Nanobody design against an antibiotic biosynthesis monooxygenase

The target, an antibiotic biosynthesis monooxygenase from Hyphomicrobiales: MPKFANVVTIEVAPGRRDQVVALLAAHKARLKSEPGTLQFEVLLPKDDDTKVLSFEMYRDAAAFEVHLNGASLAQLREETAGMVMKLHGVHCAVVD

The starting nanobody, numbered sequentially along its chain: QVQLVESGGGLVQAGGSLRLACIASGRTFSLNVMAWFRQAPGKEREFVAAINDSGGRTYYGESVKGRFTISRDNAKNTVYLQMNRLKPEDTAVYFCAASIWDDNLARYPNIYAFWGQGTQVTVSS

Backbone model:
Amino acid sequence: MPKFANVVTIEVAPGRRDQVVALLAAHKARLKSEPGTLQFEVLLPKDDDTKVLSFEMYRDAAAFEVHLNGASLAQLREETAGMVMKLHGVHCAVVD
Amino acid sequence: QVQLVESGGGLVQAGGSLRLACIASGRTFSLNVMAWFRQAPGKEREFVAAINDSGGRTYYGESVKGRFTISRDNAKNTVYLQMNRLKPEDTAVYFCAASIWDDNLARYPNIYAFWGQGTQVTVSS
């Protein structure tokens, strides 16, 4: 099965980026118990302080579905309520 | 932040039609997708239909495809579900949901931060 990547752009509410980054870091730590989640990186755009990105790599599309139904993502969505204005993910196949 | 209020549920005979409405209020400008889910007693919540913010993309669960139509009126911040050729197995509480996440994930309940209280649809044989 081909690896599945997701490149996410998160638009944060004014003044909330540091909090969102901290919550994403905690989420990343919890994902160590999701074996199909191969990599999760929190990225700060150098020229845009209204956004946080994540780069996400999954073993395959089924592993991505496990992540979407997982407890850590549900917790993240609850914790970031009111801090995230928009979230957009680009689903990618990995070129080997 | 966002409140969702459903209406239009009720009792209908098999083969009949109902139209549900979901009115969104509050900070609705960031919503990318609105959806309907349903839950019958003793069953898991099931994805029914979703529509993106512009109305250009729609999604349907396999059990309702061809019978149900989702639409929206952006001037009223309202999403509709037209339910035709209703069957007893369509009996459920129907929930409106909304997300700031992309509509390509519309079938996954975990993306939805905002939910209505639900409206009962009962289809008698």

All structures and binding outcomes here are computed predictions, not measurements.

Step 1. The N104V mutant has diminished predicted binding. In CDR3, N104 only grazes target strand residues G89 and H91, yet with valine the complex cannot be modelled reliably. Such light contacts do not explain the loss. The starting design remains the parent sequence.

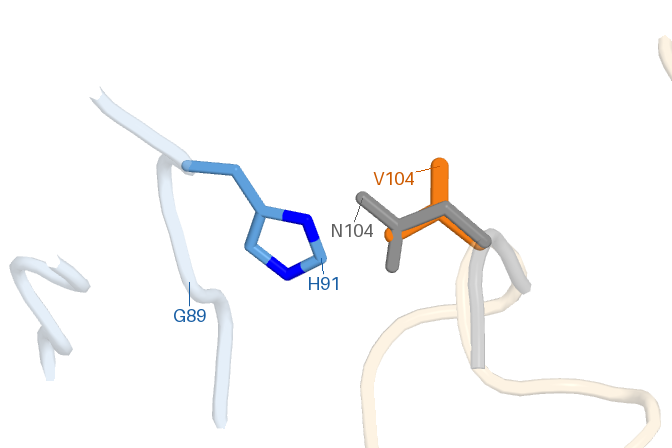
N104V near target G89 and H91, with the old side chain gray, the new one orange and target residues blue. Throughout, dashed lines are the polar contacts of just the one model drawn; the description keeps to bonds found in a majority of the models.

Step 2. N32T with N110F is predicted to underperform the parent sequence. N32, in CDR1, just brushes target K86 and L87, whereas N110, in CDR3, hydrogen-bonds to the backbone of target L68 and G70. A phenyl ring cannot make those bonds, a plausible reason why no dependable pose emerges, though either replacement could be responsible. Both are dropped.

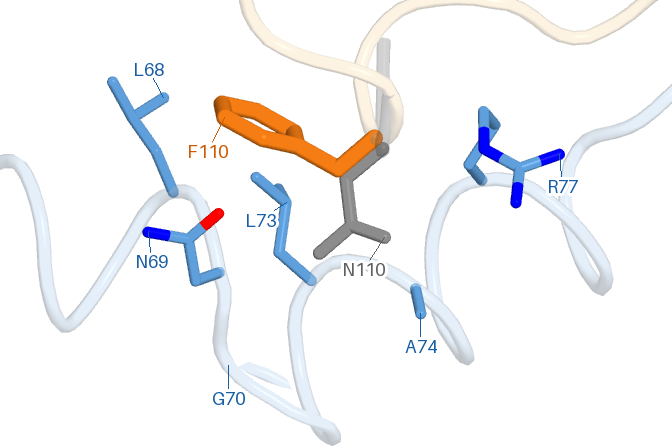
N110F laid onto the earlier pose, near target L68, G70 and R77.

Step 3. With S30Q and N32T, predicted binding improves. The CDR1 contacts hardly explain it: Q30 only skims target M85, and T32 holds no consistent contact. Over in CDR3, however, W101 now packs against target R77, perhaps an indirect effect. We keep both replacements, and the tolerance of T32 here points to N110F as the likelier problem in step 2.

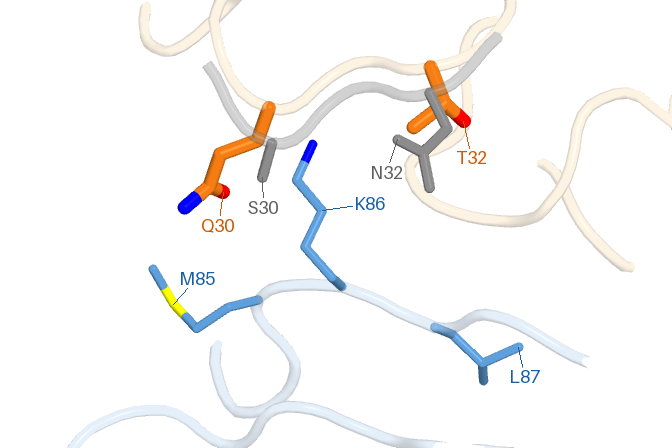
S30Q and N32T beside target M85, K86 and L87.

Step 4. For L105N, the computed affinity is an improvement over the parent sequence. This CDR3 leucine lies against target helix residues F64 and L68. Asparagine preserves that packing and adds a hydrogen bond to target H91, so the site seems to welcome a compact polar group. Binder N104 also engages target G89 and H91, and binder N110 bonds to the backbone of target N69. N105 is carried forward.

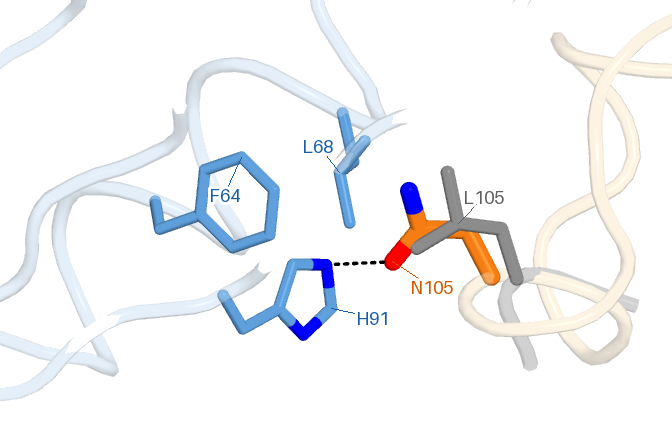
L105N among target F64, L68 and H91.

Step 5. I'd call N105Q a large loss in predicted binding. Glutamine still rests on target F64 and L68, but the bond to H91 is gone. Its extra methylene probably carries the amide out of position. N105 stays.

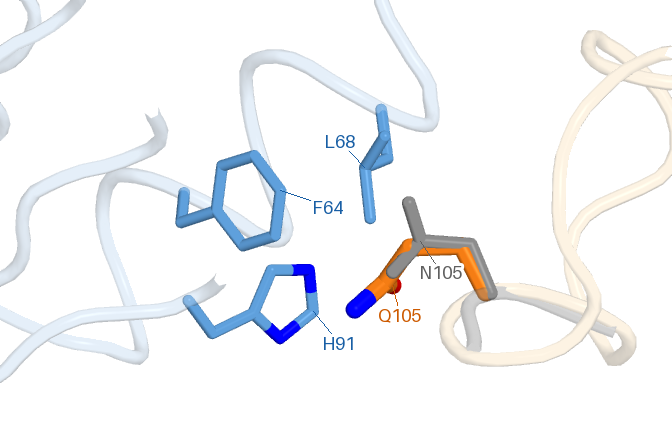
N105Q with target F64, L68 and H91.

Step 6. For the N110Q and Y112F variant, predicted affinity declines. Q110 bonds to target N69 but gives up asparagine's bonds to the backbone of L68, N69 and G70, while F112 loses the main-chain bond to target R77. Binder Q30 and D53 gain polar contacts with target M85 and K86, but CDR3 loses contacts with target L73, G89 and H91. The two effects cannot be separated, and neither replacement is kept.

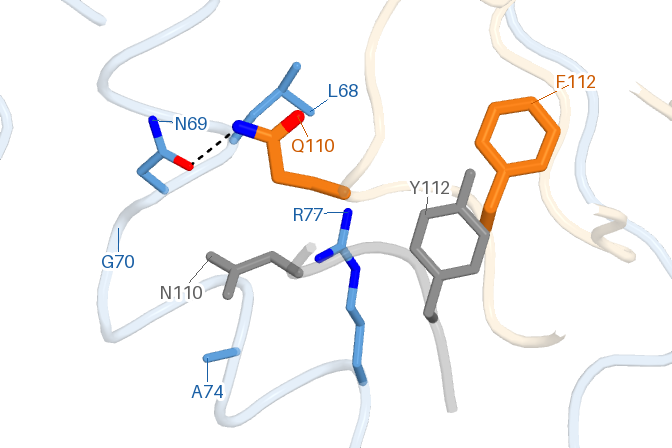
N110Q and Y112F near target L68, N69, G70 and R77.

Step 7. Mutant T32H shows reduced binding in the model. In the parent sequence as now modelled, T32 packs against target K86, which the larger imidazole only grazes. Binder W101 also loses target R77, and binder N110 its bond to target N69. Threonine seems the better fit and stays.

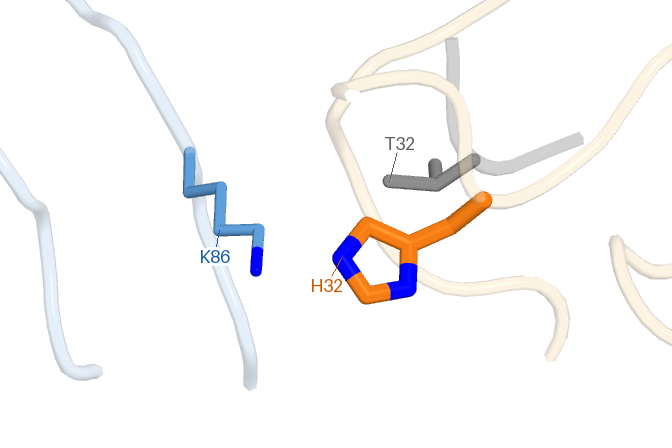
T32H beside target K86.

Step 8. T32K with A113P falls behind the parent sequence in predicted binding. Proline in CDR3 sits more closely against target R77 than alanine does, but K32 loses the contact with target K86. Repulsion between the lysines is plausible, though proline's backbone constraint could also cost something. Neither is retained.

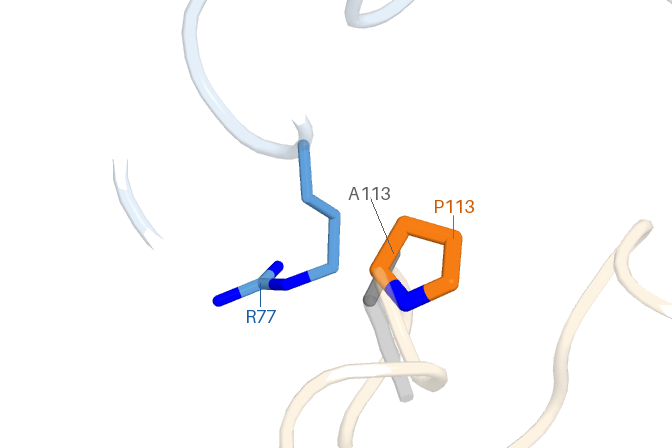
A113P next to target R77.

Step 9. With N110T, predicted binding weakens sharply, and there is no trustworthy pose. Threonine is polar, but its short, branched side chain probably cannot reproduce the amide's bonds to the backbone of target L68, N69 and G70. We keep N110.

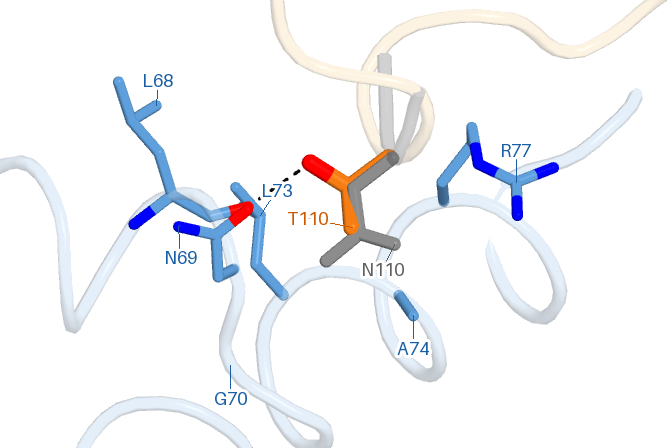
N110T near target L68, N69, G70 and R77.

Step 10. For I111D, computed affinity shows a steep decline from the parent sequence. This CDR3 isoleucine lightly touches target R77, but aspartate forms no salt bridge there, or any lasting contact. The binder shifts, gaining bonds to target M85 and N6 while losing contacts with L73, G89 and H91. A hydrophobic residue may be needed to support the loop, and I111 stays.

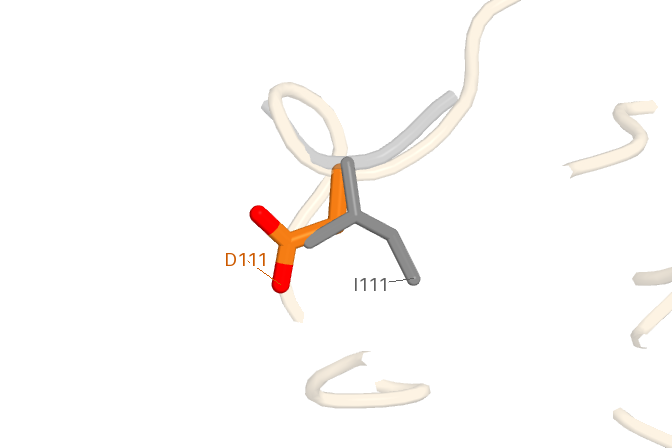
I111D with the old binder laid onto the new pose and no target residue close enough to draw.

Step 11. I'd put N110G down as a heavy loss for predicted binding, with no credible pose. Glycine removes the amide and loosens the backbone. Together with phenylalanine, glutamine and threonine, it suggests that both the length and the chemistry of asparagine matter here, so N110 remains.

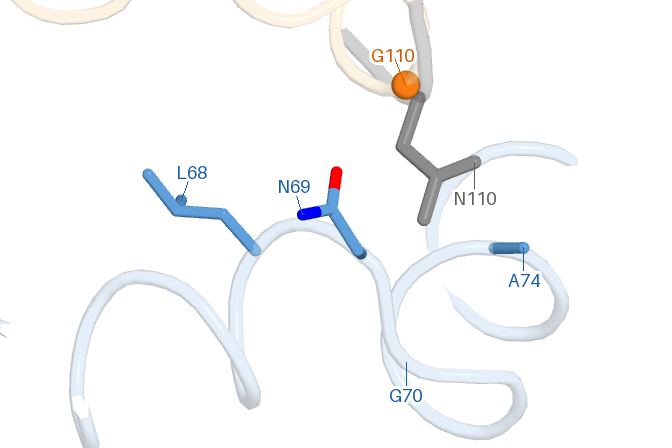
N110G beside target L68, N69, G70 and A74.

Step 12. For the variant combining T32W, N105S, Y108T and Y112S, predicted affinity falls steeply. It puts a bulky ring where threonine meets target K86, shortens the side chain bonding to target H91, and removes two tyrosines, of which Y108 lies against target E65 and L68. The complex cannot be placed reliably, and no single replacement can be blamed. All are discarded.

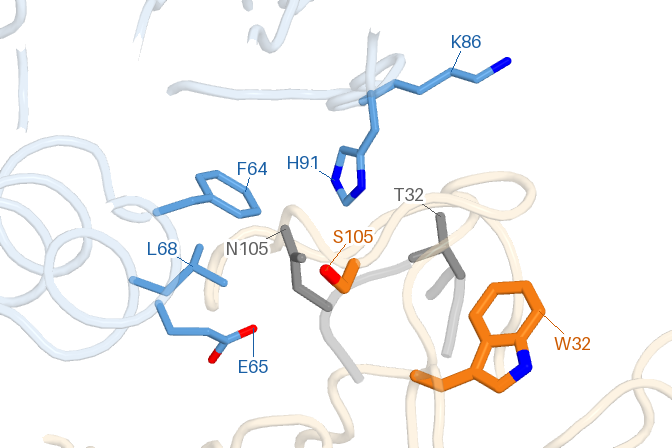
N105S and T32W with target F64, L68, K86 and H91.

Step 13. The Y112R mutant has greatly diminished predicted binding and no reliable pose. Y112 bonds to target R77 through its main chain, which arginine could also do. I suspect that the tyrosine helps shape CDR3, and that a positive charge near R77 adds a penalty. Y112 is retained.

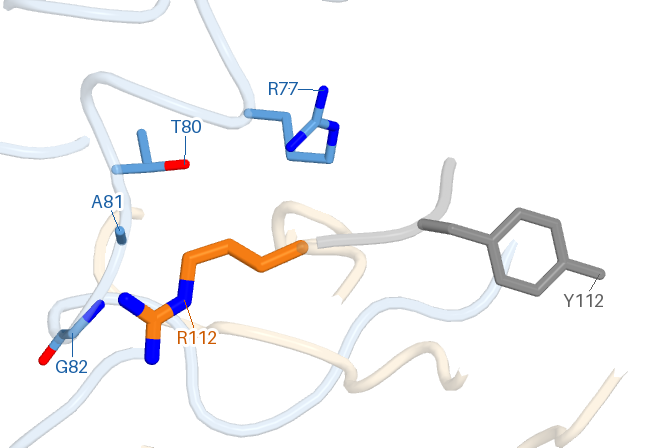
Y112R laid onto the earlier pose, near target R77, T80, A81 and G82.

Step 14. The set I100V, W101M, D102Q and A113Q is predicted to underperform the parent sequence by a wide margin. It alters the heart of the CDR3 interface: I100 against target V84, W101 among target L73, R77 and L87, and D102 bonded along target L87 to G89. Losing the broad indole could be costly, but with several changes and no dependable pose, that is conjecture. None is kept.

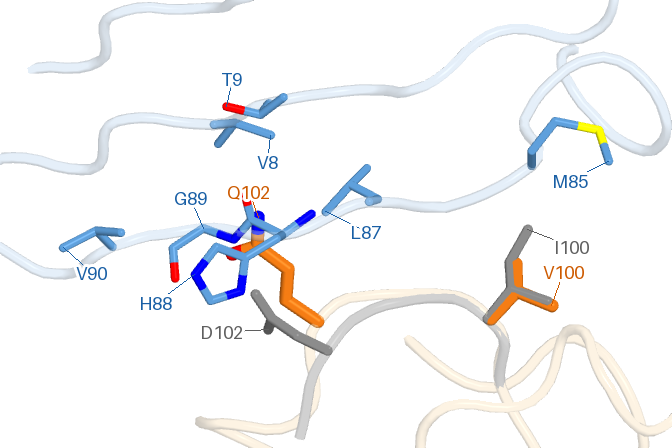
D102Q and I100V laid onto the earlier pose, near target M85, L87, H88 and G89.

Step 15. With F29M, D102N, N104I and I111V, predicted binding improves, and the binder settles into a shifted pose. In CDR1, M29 makes a main-chain bond to target K86, where F29 had no stable contact. N102 keeps the bonds to the backbone of target L87 and G89 but loses the one to H88, which binder D53 in CDR2 now engages. I104 gives up bonds to target G89 and H91 and just touches L68, while V111 packs against target R77.

Elsewhere, binder I100 moves from target V84 to M85, W101 adds target L76, and N105 leaves target F64 and L68. All four replacements go forward, with none individually credited. Since valine alone at 104 fared poorly, the acceptance of isoleucine may depend on this new setting.

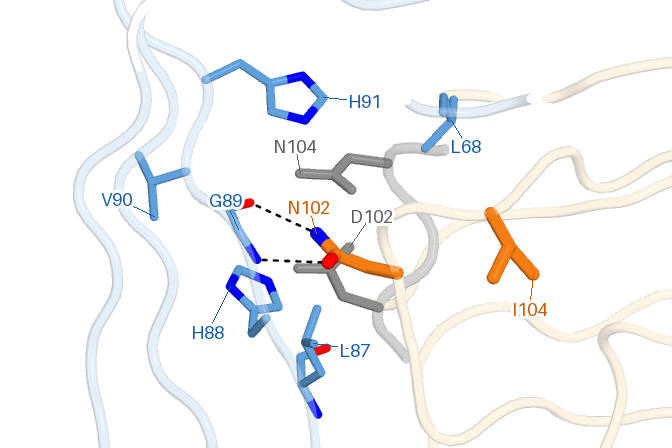
D102N and N104I with target L68, L87, H88, G89 and H91.

Step 16. For M29Y with I104Y, computed affinity shows a decline from the parent sequence. Y29 preserves the main-chain bond to target K86, and Y104 merely brushes target L68 and L73. The rings thus add little, while binder I100 loses its packing on target M85, which may account for the drop. M29 and I104 stay.

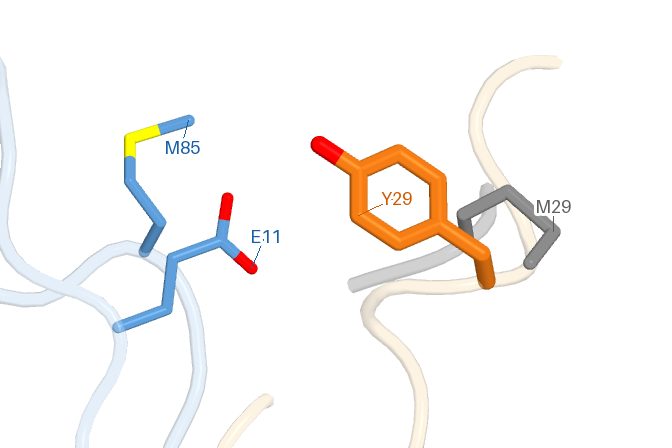
M29Y near target E11 and M85.

Step 17. I'd count Q30S with T32N as a major loss in predicted binding. The pair reverses step 3. Q30's bond to the backbone of target M85 disappears, as does M29's to target K86. Binder S30 and I100 now pack against K86, and N32 bonds to the backbone of target L87, but these apparently do not compensate. Q30 and T32 remain.

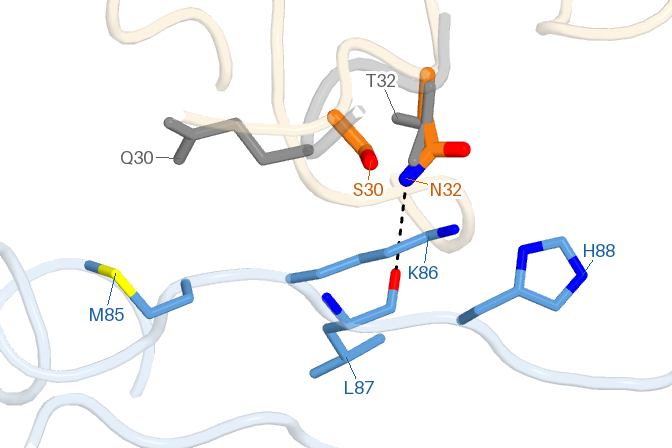
T32N and Q30S along target M85, K86, L87 and H88.

Step 18. For the A113D variant, predicted affinity improves. Alanine makes no persistent contact, whereas aspartate forms a salt bridge with target R77, and binder V111 gains a main-chain bond to the same arginine. Compared with step 10, this suggests that an acid helps only where it can pair with the guanidinium group. D113 is kept.

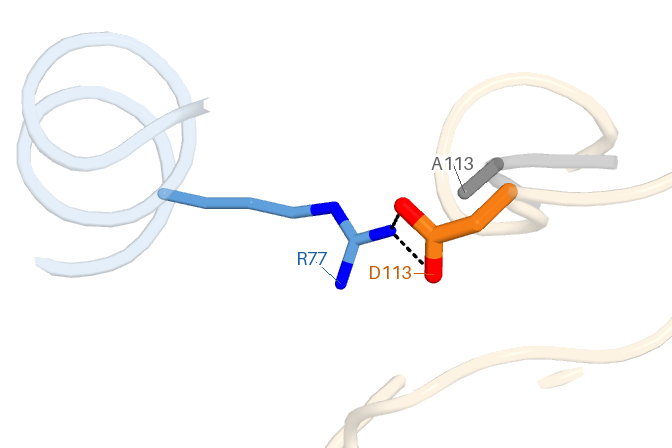
A113D beside target R77.

The best design overall comes from step 18, with a confidently modelled interface and predicted binding far better than at the start. It carries F29M, S30Q, N32T, D102N, N104I, L105N, I111V and A113D.

Its sequence is: QVQLVESGGGLVQAGGSLRLACIASGRTMQLTVMAWFRQAPGKEREFVAAINDSGGRTYYGESVKGRFTISRDNAKNTVYLQMNRLKPEDTAVYFCAASIWNDINARYPNVYDFWGQGTQVTVSS

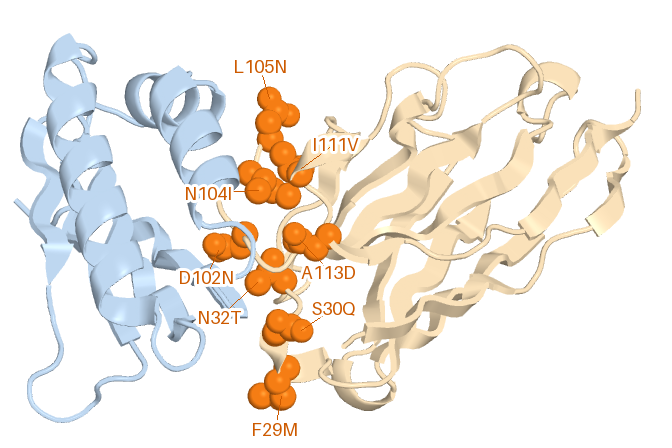
The whole final complex, with the target pale blue, the binder pale orange and side chains that differ from the start as orange spheres.

For this target, the predictions favor a binder that hydrogen-bonds along the M85 to G89 strand while gripping the neighboring helical surface. In CDR1, that means a main-chain bond from M29, a long amide at 30 and a compact threonine at 32 against target K86. In CDR3, I100 and N102 pair with the backbone of target L87, and the large aromatic W101 spans target L73, L76, R77 and L87. Short polar side chains supply further bonds: binder D53 to target H88, D103 to target N6 and H91, and N105, in the final pose, to target N69. Around target R77, the models prefer a small hydrophobic residue at binder position 111 and an acid at 113.

The predictions argue against lengthening binder N105, putting histidine at 32, or placing an acid at 111 or arginine at 112. They also favor leaving binder N110 and Y112 alone: neither is among the final pose's contacts, but every variant that replaced them in the earlier pose is predicted to bind more weakly.